# Nanobody design against 4-oxalocrotonate tautomerase

The target is a bacterial 4-oxalocrotonate tautomerase.

Target sequence: MAQVKIYGIDTHLDLIKEQLSDVIHDCVVEALQFPEDKKFHRFFPMKKENMFYPENRSQAYTIIEIMMMEGRTVQTKKRLIQLLFERIRKELRIQAIDIEIVMQEAPAYQFGFRGMAGDEMLLDYKVVI

Starting nanobody, numbered sequentially rather than by an antibody scheme: QVQLVESGGGLVQAGGSLRLSCAASGRYFSKYAVGWFRQAPGKEREIVGAITANGDSTYYADSVRGRVTISRDYAQNTVYLQMNSLKPEDTAVYYCAAFFNVYNEILTDPSEYSYWGQGTQVTVSS

Predicted starting complex, target first:
Amino acid sequence: MAQVKIYGIDTHLDLIKEQLSDVIHDCVVEALQFPEDKKFHRFFPMKKENMFYPENRSQAYTIIEIMMMEGRTVQTKKRLIQLLFERIRKELRIQAIDIEIVMQEAPAYQFGFRGMAGDEMLLDYKVVI
Amino acid sequence: QVQLVESGGGLVQAGGSLRLSCAASGRYFSKYAVGWFRQAPGKEREIVGAITANGDSTYYADSVRGRVTISRDYAQNTVYLQMNSLKPEDTAVYYCAAFFNVYNEILTDPSEYSYWGQGTQVTVSS
Repeated sequence: MAQVKIYGIDTHLDLIKEQLSDVIHDCVVEALQFPEDKKFHRFFPMKKENMFYPENRSQAYTIIEIMMMEGRTVQTKKRLIQLLFERIRKELRIQAIDIEIVMQEAPAYQFGFRGMAGDEMLLDYKVVI
Repeated sequence: QVQLVESGGGLVQAGGSLRLSCAASGRYFSKYAVGWFRQAPGKEREIVGAITANGDSTYYADSVRGRVTISRDYAQNTVYLQMNSLKPEDTAVYYCAAFFNVYNEILTDPSEYSYWGQGTQVTVSS
């Protein structure tokens, strides 16, 4: 389970959200060996006056929060972070200074989907990698 | 995410015309600006012209101004370079390139372009 929330300034985020969603998912699939059909993304375009950030950020300032089941190695998670910075810069021309990434993990039993707790089901993808 | 394939190159007599095509695969090509670049043997890659994602603005280098036209067909995911009044100095490998064009700006530096085709040879004989 990987649940992704994306926040940014509405005048920029609304223009890029479809492409950004695809880029993020491609990175998740590659780095975490995640199923291509398991995309769960939510976009939160915000008015600029509702966001506070340092002066060296631009209108492209974007925050990506990824909630997933624990079990990946530190190296796998760092690879995902690096892949996100590089692919978003290449694909969308958003510089690293404008991107913030937060990964949050929880045990499988704290996830619920398909009517069960996450530790009570057979997953079709690997979590320990 | 975007693959580009050039076609339409070949041998042409000076004063003749060629139409180069840049066919794109991948999603959202309509949101990409396209630039045409060329490189002659022993020379640096140089811009020929560019068109914005929305098609509202074009740019042409001074060396080709008045002789080339860039257009795009959104239904076919294709950008064209029409070259007329060709000269032997136009002989080069021609490349199309693209970048995600949020603000519909023109960029002329090759380093700003994220995706590149493999190139098509244009040879102009005297």

All structures and binding changes described here are computational predictions, and none has been confirmed by measurement.

## CDR1 and CDR3 near target residues Leu15 and Arg93

According to the structural model, Lys31Arg increases binding to the target. Lys31, in CDR1, only grazes Leu15 and Glu18 on a target helix, whereas arginine donates a hydrogen bond to the backbone of Leu15. Its longer reach and broad guanidinium group probably make that carbonyl easier to engage. Other contacts shift too: the binder's Tyr103 settles against target His12 and Leu15, and its Glu112 gains a backbone hydrogen bond to Arg93, while its Gln1 loses a bond to Glu91 and its Tyr28 leaves Glu18. This mutant becomes the parent sequence, on which the next replacement is made.

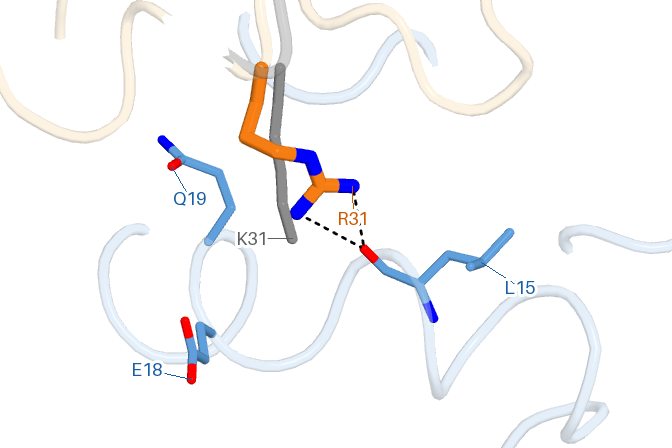
Lys31Arg with the old side chain in gray, the new one in orange, and target residues Leu15, Glu18 and Gln19 in blue. Dashes in these pictures mark polar contacts in a single prediction; the text follows the consensus of the predictions, so the two can differ.

With Phe99Tyr in place, predicted binding rises. Both rings at this CDR3 position lie against Arg93, in a target loop, and an aromatic face is a good partner for an arginine side chain. The added hydroxyl finds no steady partner on the target. Elsewhere, binder Tyr28 and Tyr103 gain packing against Asp22 and Gln59 respectively, but Tyr32 and Tyr115 each lose a hydrogen bond to target Glu91, and the new Glu112 backbone bond disappears. These exchanges do not clearly explain the gain. Tyr99 is carried forward.

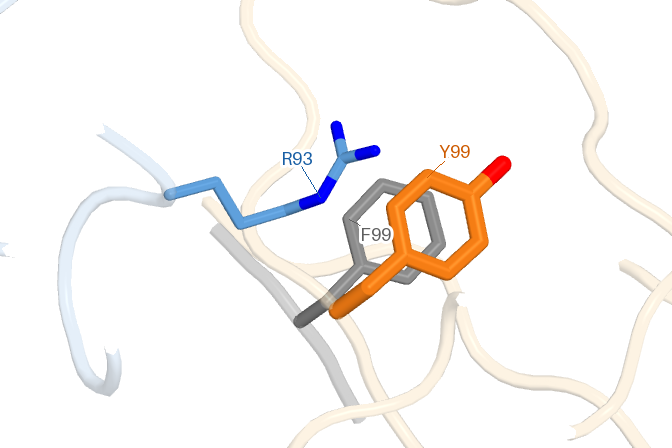
Phe99Tyr beside target Arg93.

Introduced into the parent sequence, Glu105Arg produces a predicted loss in binding. Glu105, in CDR3, forms a salt bridge with target Arg93, while arginine makes no lasting contact with the target. Reversing the charge removes an attraction and probably adds repulsion. Glu105 is retained.

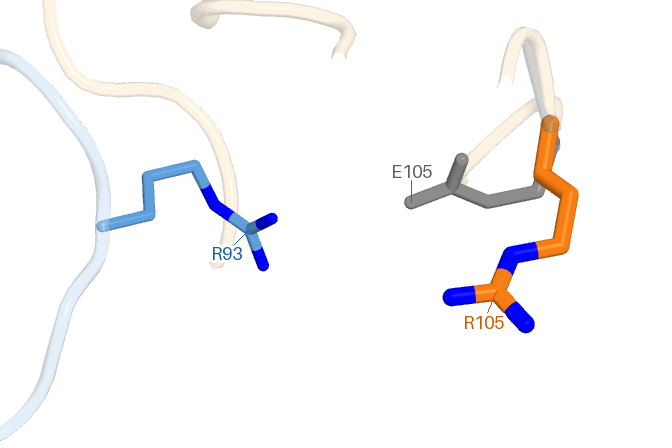
Glu105Arg beside target Arg93.

## Loop positions 101 and 32

Under Asn101Asp, computed affinity for the target goes down. Neither side chain at this CDR3 position touches the target steadily, yet binder Tyr103 loses its packing against Gln59 and Glu105 loses its salt bridge to Arg93. The effect thus appears indirect: a new negative charge may disturb the loop that presents these residues. The parent keeps Asn101.

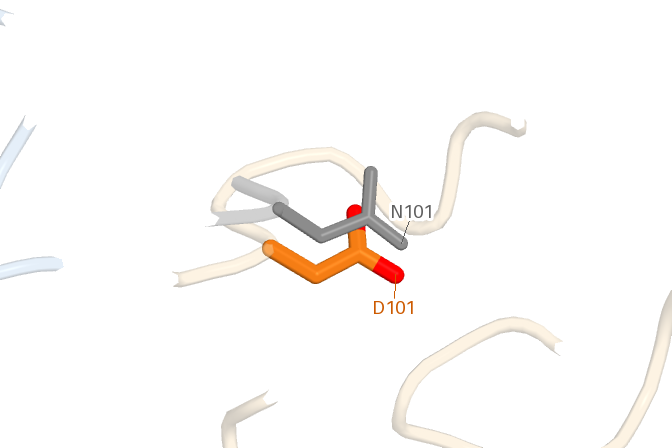
Asn101Asp, with no target residue close enough to be drawn.

Carrying Tyr32Asn, the binder forms a predicted interaction with the target that is stronger than that of the parent sequence. Tyr32, in CDR1, hydrogen-bonds to target Gln19 and to the backbone of Glu91. The shorter asparagine has no steady target contact, and binder Tyr103 also loses its packing against Gln59. Contacts alone cannot account for the improvement, which shows that a hydrogen-bonding residue is not necessarily the best occupant of its position. Asn32 joins the parent sequence.

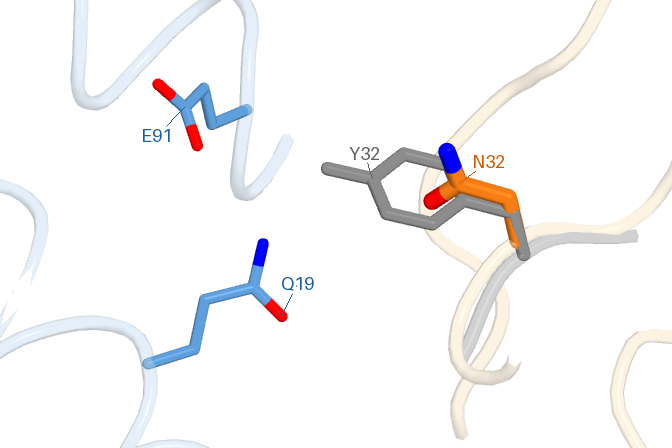
Tyr32Asn with target Gln19 and Glu91.

## The CDR3 base and the loop above it

What happens to modelled binding with Ser114Glu is that it goes down. Ser114, near the end of CDR3, rests against Lys90 on a target helix and hydrogen-bonds to its backbone. Glutamate keeps the packing and trades the hydrogen bond for a salt bridge with target Arg89. Binder Val102 gains contact with Leu15 and Glu112 regains its backbone bond to Arg93, but the Glu105 salt bridge is lost. The new ion pair apparently does not repay the cost of fitting a larger, charged side chain here. Ser114 stays.

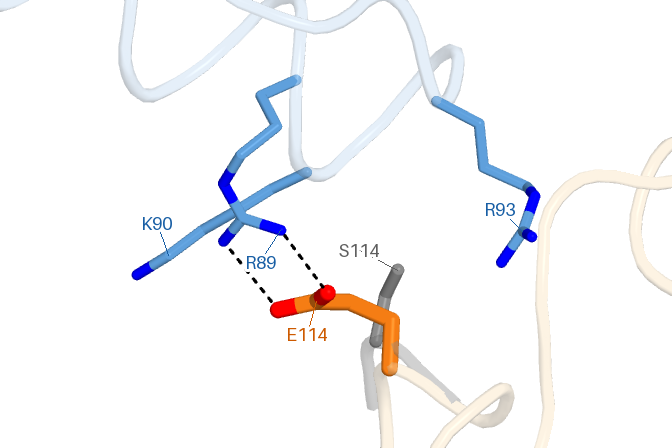
Ser114Glu with target Arg89, Lys90 and Arg93.

According to the structural model, Ser114Ala leaves binding essentially unaffected. Alanine still sits against target Lys90 but has no hydroxyl to offer its backbone. That hydrogen bond therefore seems to contribute little, and small size may be what serine chiefly provides. With nothing gained, the parent is unchanged.

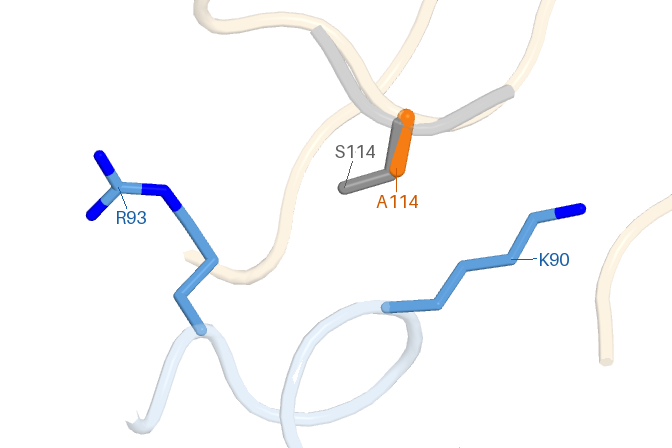
Ser114Ala with target Lys90 and Arg93.

With Asn101Asp/Asn104Gln in place, predicted binding falls sharply. Neither CDR3 asparagine has a steady target contact in the parent, and the mutant cannot be placed reliably on the target, so its contacts cannot be read. Asp101 was already unfavorable alone in an earlier parent, but this pair does not show how the larger loss divides between the replacements. The pair is discarded.

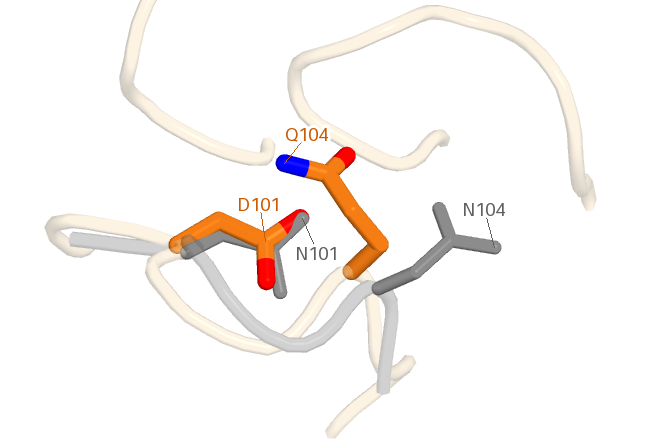
Asn101Asp/Asn104Gln laid onto the parent's pose, with no target residue close enough to be drawn.

Introduced into the parent sequence, Tyr99Val produces a large loss in computed binding. Valine still touches target Arg93, and neighboring Phe100 gains a backbone hydrogen bond to it, while in CDR1 Arg27 loses its salt bridge to target Asp26. A short, branched side chain cannot offer arginine the flat face that phenylalanine or tyrosine does. Together, the three residues suggest that position 99 needs an aromatic ring, whether for that contact or to support the loop. Tyr99 remains.

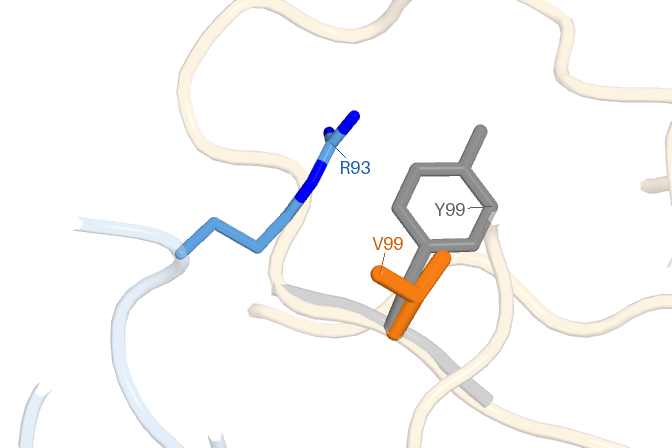
Tyr99Val beside target Arg93.

## Contacts with the target helices

Under Arg31Lys, predicted affinity for the target goes down. Restoring lysine removes the hydrogen bond to the backbone of target Leu15 and leaves only a glancing contact with Gln19. Binder Val102 gains packing against Leu15, while Phe100 loses packing against Arg93. Both residues at position 31 are positive, so the preference, now seen in both directions, probably reflects arginine's reach and bonding geometry rather than charge. Arg31 is kept.

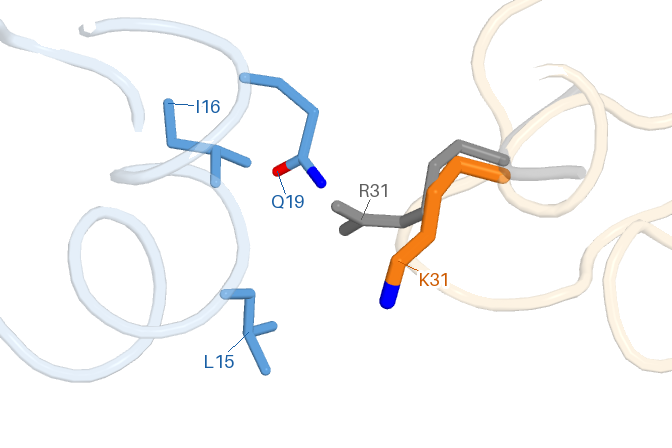
Arg31Lys with target Leu15, Ile16 and Gln19.

Carrying Tyr28Met/Tyr115Gly, the binder forms a modelled interaction that is far weaker than that of the parent sequence. In the parent, Tyr28 of CDR1 lies against target Gln19 and Asp22 and hydrogen-bonds to Asp22, while Tyr115 of CDR3 lies against Lys90. Methionine lacks the ring and hydroxyl, and glycine has no side chain to pack. The mutant has no dependable bound arrangement, and the loss cannot be assigned to either replacement alone. Both tyrosines stay.

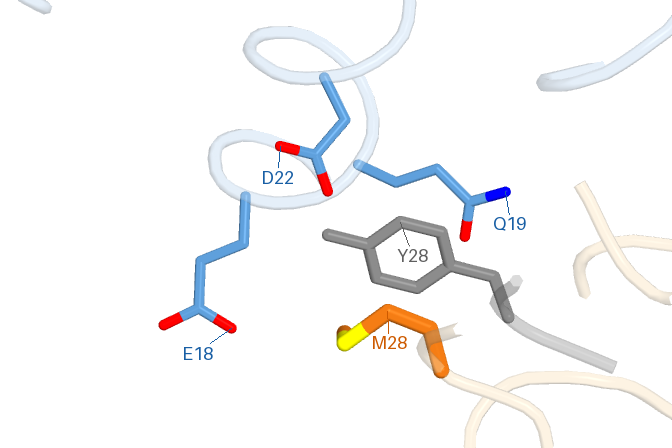
The Tyr28Met replacement with target Glu18, Gln19 and Asp22.

With Ser114Asn, what happens to predicted binding is that it goes down. Asparagine loses serine's hydrogen bond and close fit at target Lys90, merely brushing Lys90 and Arg93, although binder Val102 gains packing against Leu15. Since alanine tolerates losing the same bond, extra bulk is the likelier cause. The parent retains serine.

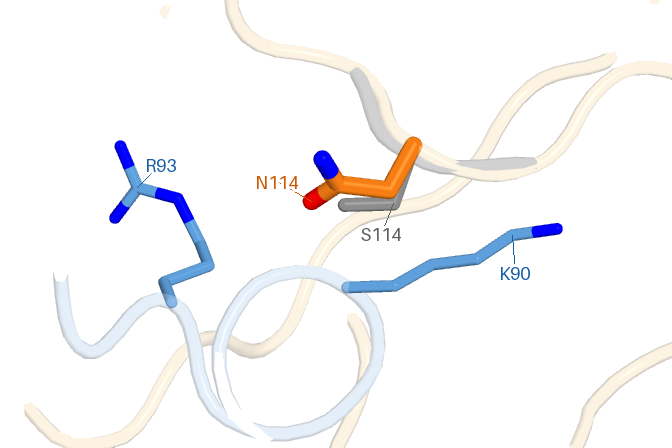
Ser114Asn with target Lys90 and Arg93.

According to the structural model, Ser114Arg greatly decreases binding. Serine's snug contact with target Lys90 gives way to a complex too uncertain to interpret. Arginine would bring a long, positive side chain close to target Arg89, Lys90 and Arg93, plausibly combining crowding with repulsion. Every larger residue tried here, whether acidic, neutral or basic, is predicted to weaken binding. Ser114 is again retained.

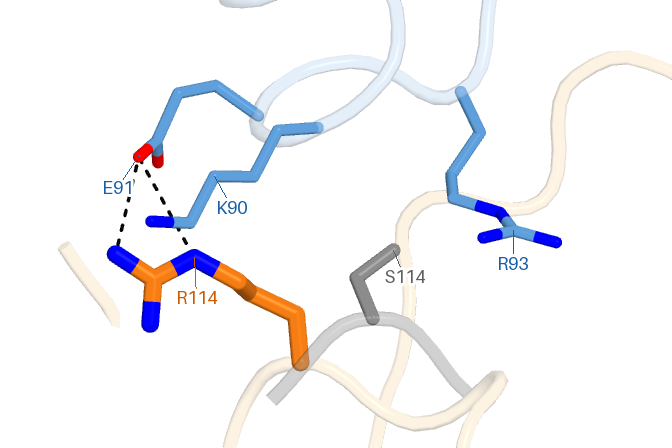
Ser114Arg with target Lys90, Glu91 and Arg93.

## The middle of CDR3

With Leu107Val in place, computed binding stays about level. Both side chains only skim target Arg93, and the backbone hydrogen bond that binder Phe100 gains to Arg93 brings no evident benefit. This peripheral position seems to tolerate a slightly smaller hydrophobic residue. The parent keeps Leu107.

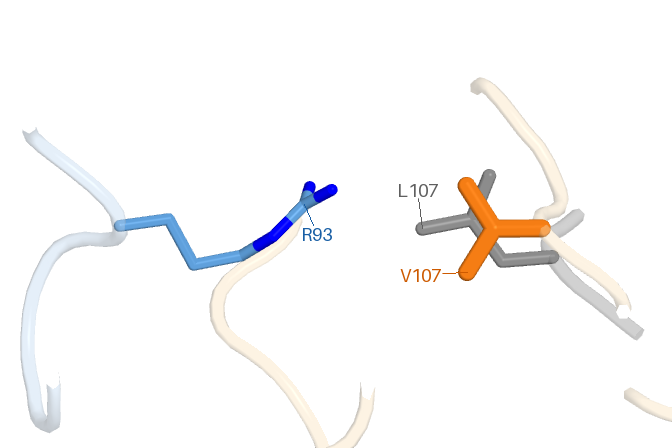
Leu107Val beside target Arg93.

Introduced into the parent sequence, Val102Leu/Asn104Gln produces a gain in predicted binding. Val102 hardly reaches target Leu15, whereas the longer leucine packs against both Leu15 and Ile16, a hydrophobic patch well suited to it. Position 104 has no steady target contact with either residue. Binder Glu112 regains its backbone bond to Arg93, while Tyr103 leaves Leu15 and Glu105 loses its salt bridge. Better hydrophobic packing is a plausible explanation, but neither replacement was tested alone. Both are carried forward.

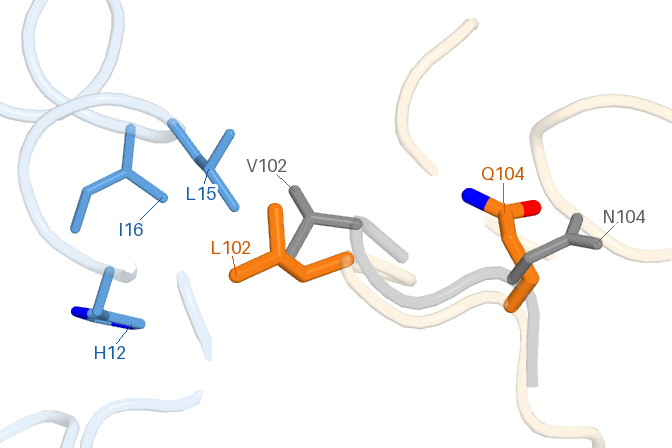
Val102Leu/Asn104Gln with target His12, Leu15 and Ile16.

## The interface as a whole

The best design combines Lys31Arg/Tyr32Asn/Phe99Tyr/Val102Leu/Asn104Gln. It is predicted to bind far better than the starting nanobody, and its interface is modelled with confidence.

Final sequence: QVQLVESGGGLVQAGGSLRLSCAASGRYFSRNAVGWFRQAPGKEREIVGAITANGDSTYYADSVRGRVTISRDYAQNTVYLQMNSLKPEDTAVYYCAAYFNLYQEILTDPSEYSYWGQGTQVTVSS

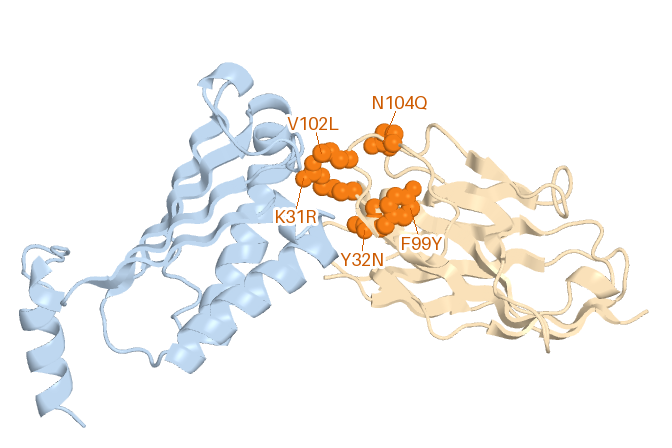
The final complex, with the target in pale blue, the binder in pale orange, and side chains that differ from the start as orange spheres.

Along the target helix running from Leu15 to Asp26, the predictions favor a mixture of hydrophobic and polar partners. Binder Leu102 covers Leu15 and Ile16, and Phe100 spans Ile16 and Gln19 as well as Glu91, Leu92 and Arg93. Arginine at position 31 reaches the Leu15 backbone, Tyr28 packs and hydrogen-bonds at Asp22, and Arg27 pairs with Asp22 and Asp26. Beyond this helix, binder Tyr103 hydrogen-bonds to Gln59 and Gln1 contacts Glu91. Of these binder positions, only 31 was tested in isolation.

Around target Lys90 and Arg93, the predictions favor aromatic, acidic and small residues, each in its own place. Position 99 calls for a ring against Arg93, preferably tyrosine, and Glu112 supplies the salt bridge. Position 114 suits serine or alanine, with Tyr115 alongside it against Lys90. Position 32 does better with asparagine than tyrosine, despite making no steady contact.

The models argue against larger side chains at 114, valine at 99, lysine at 31, aspartate at 101, and removing Tyr28 and Tyr115 together. They also disfavor arginine at 105 and 114, probably because this part of the target is already positively charged.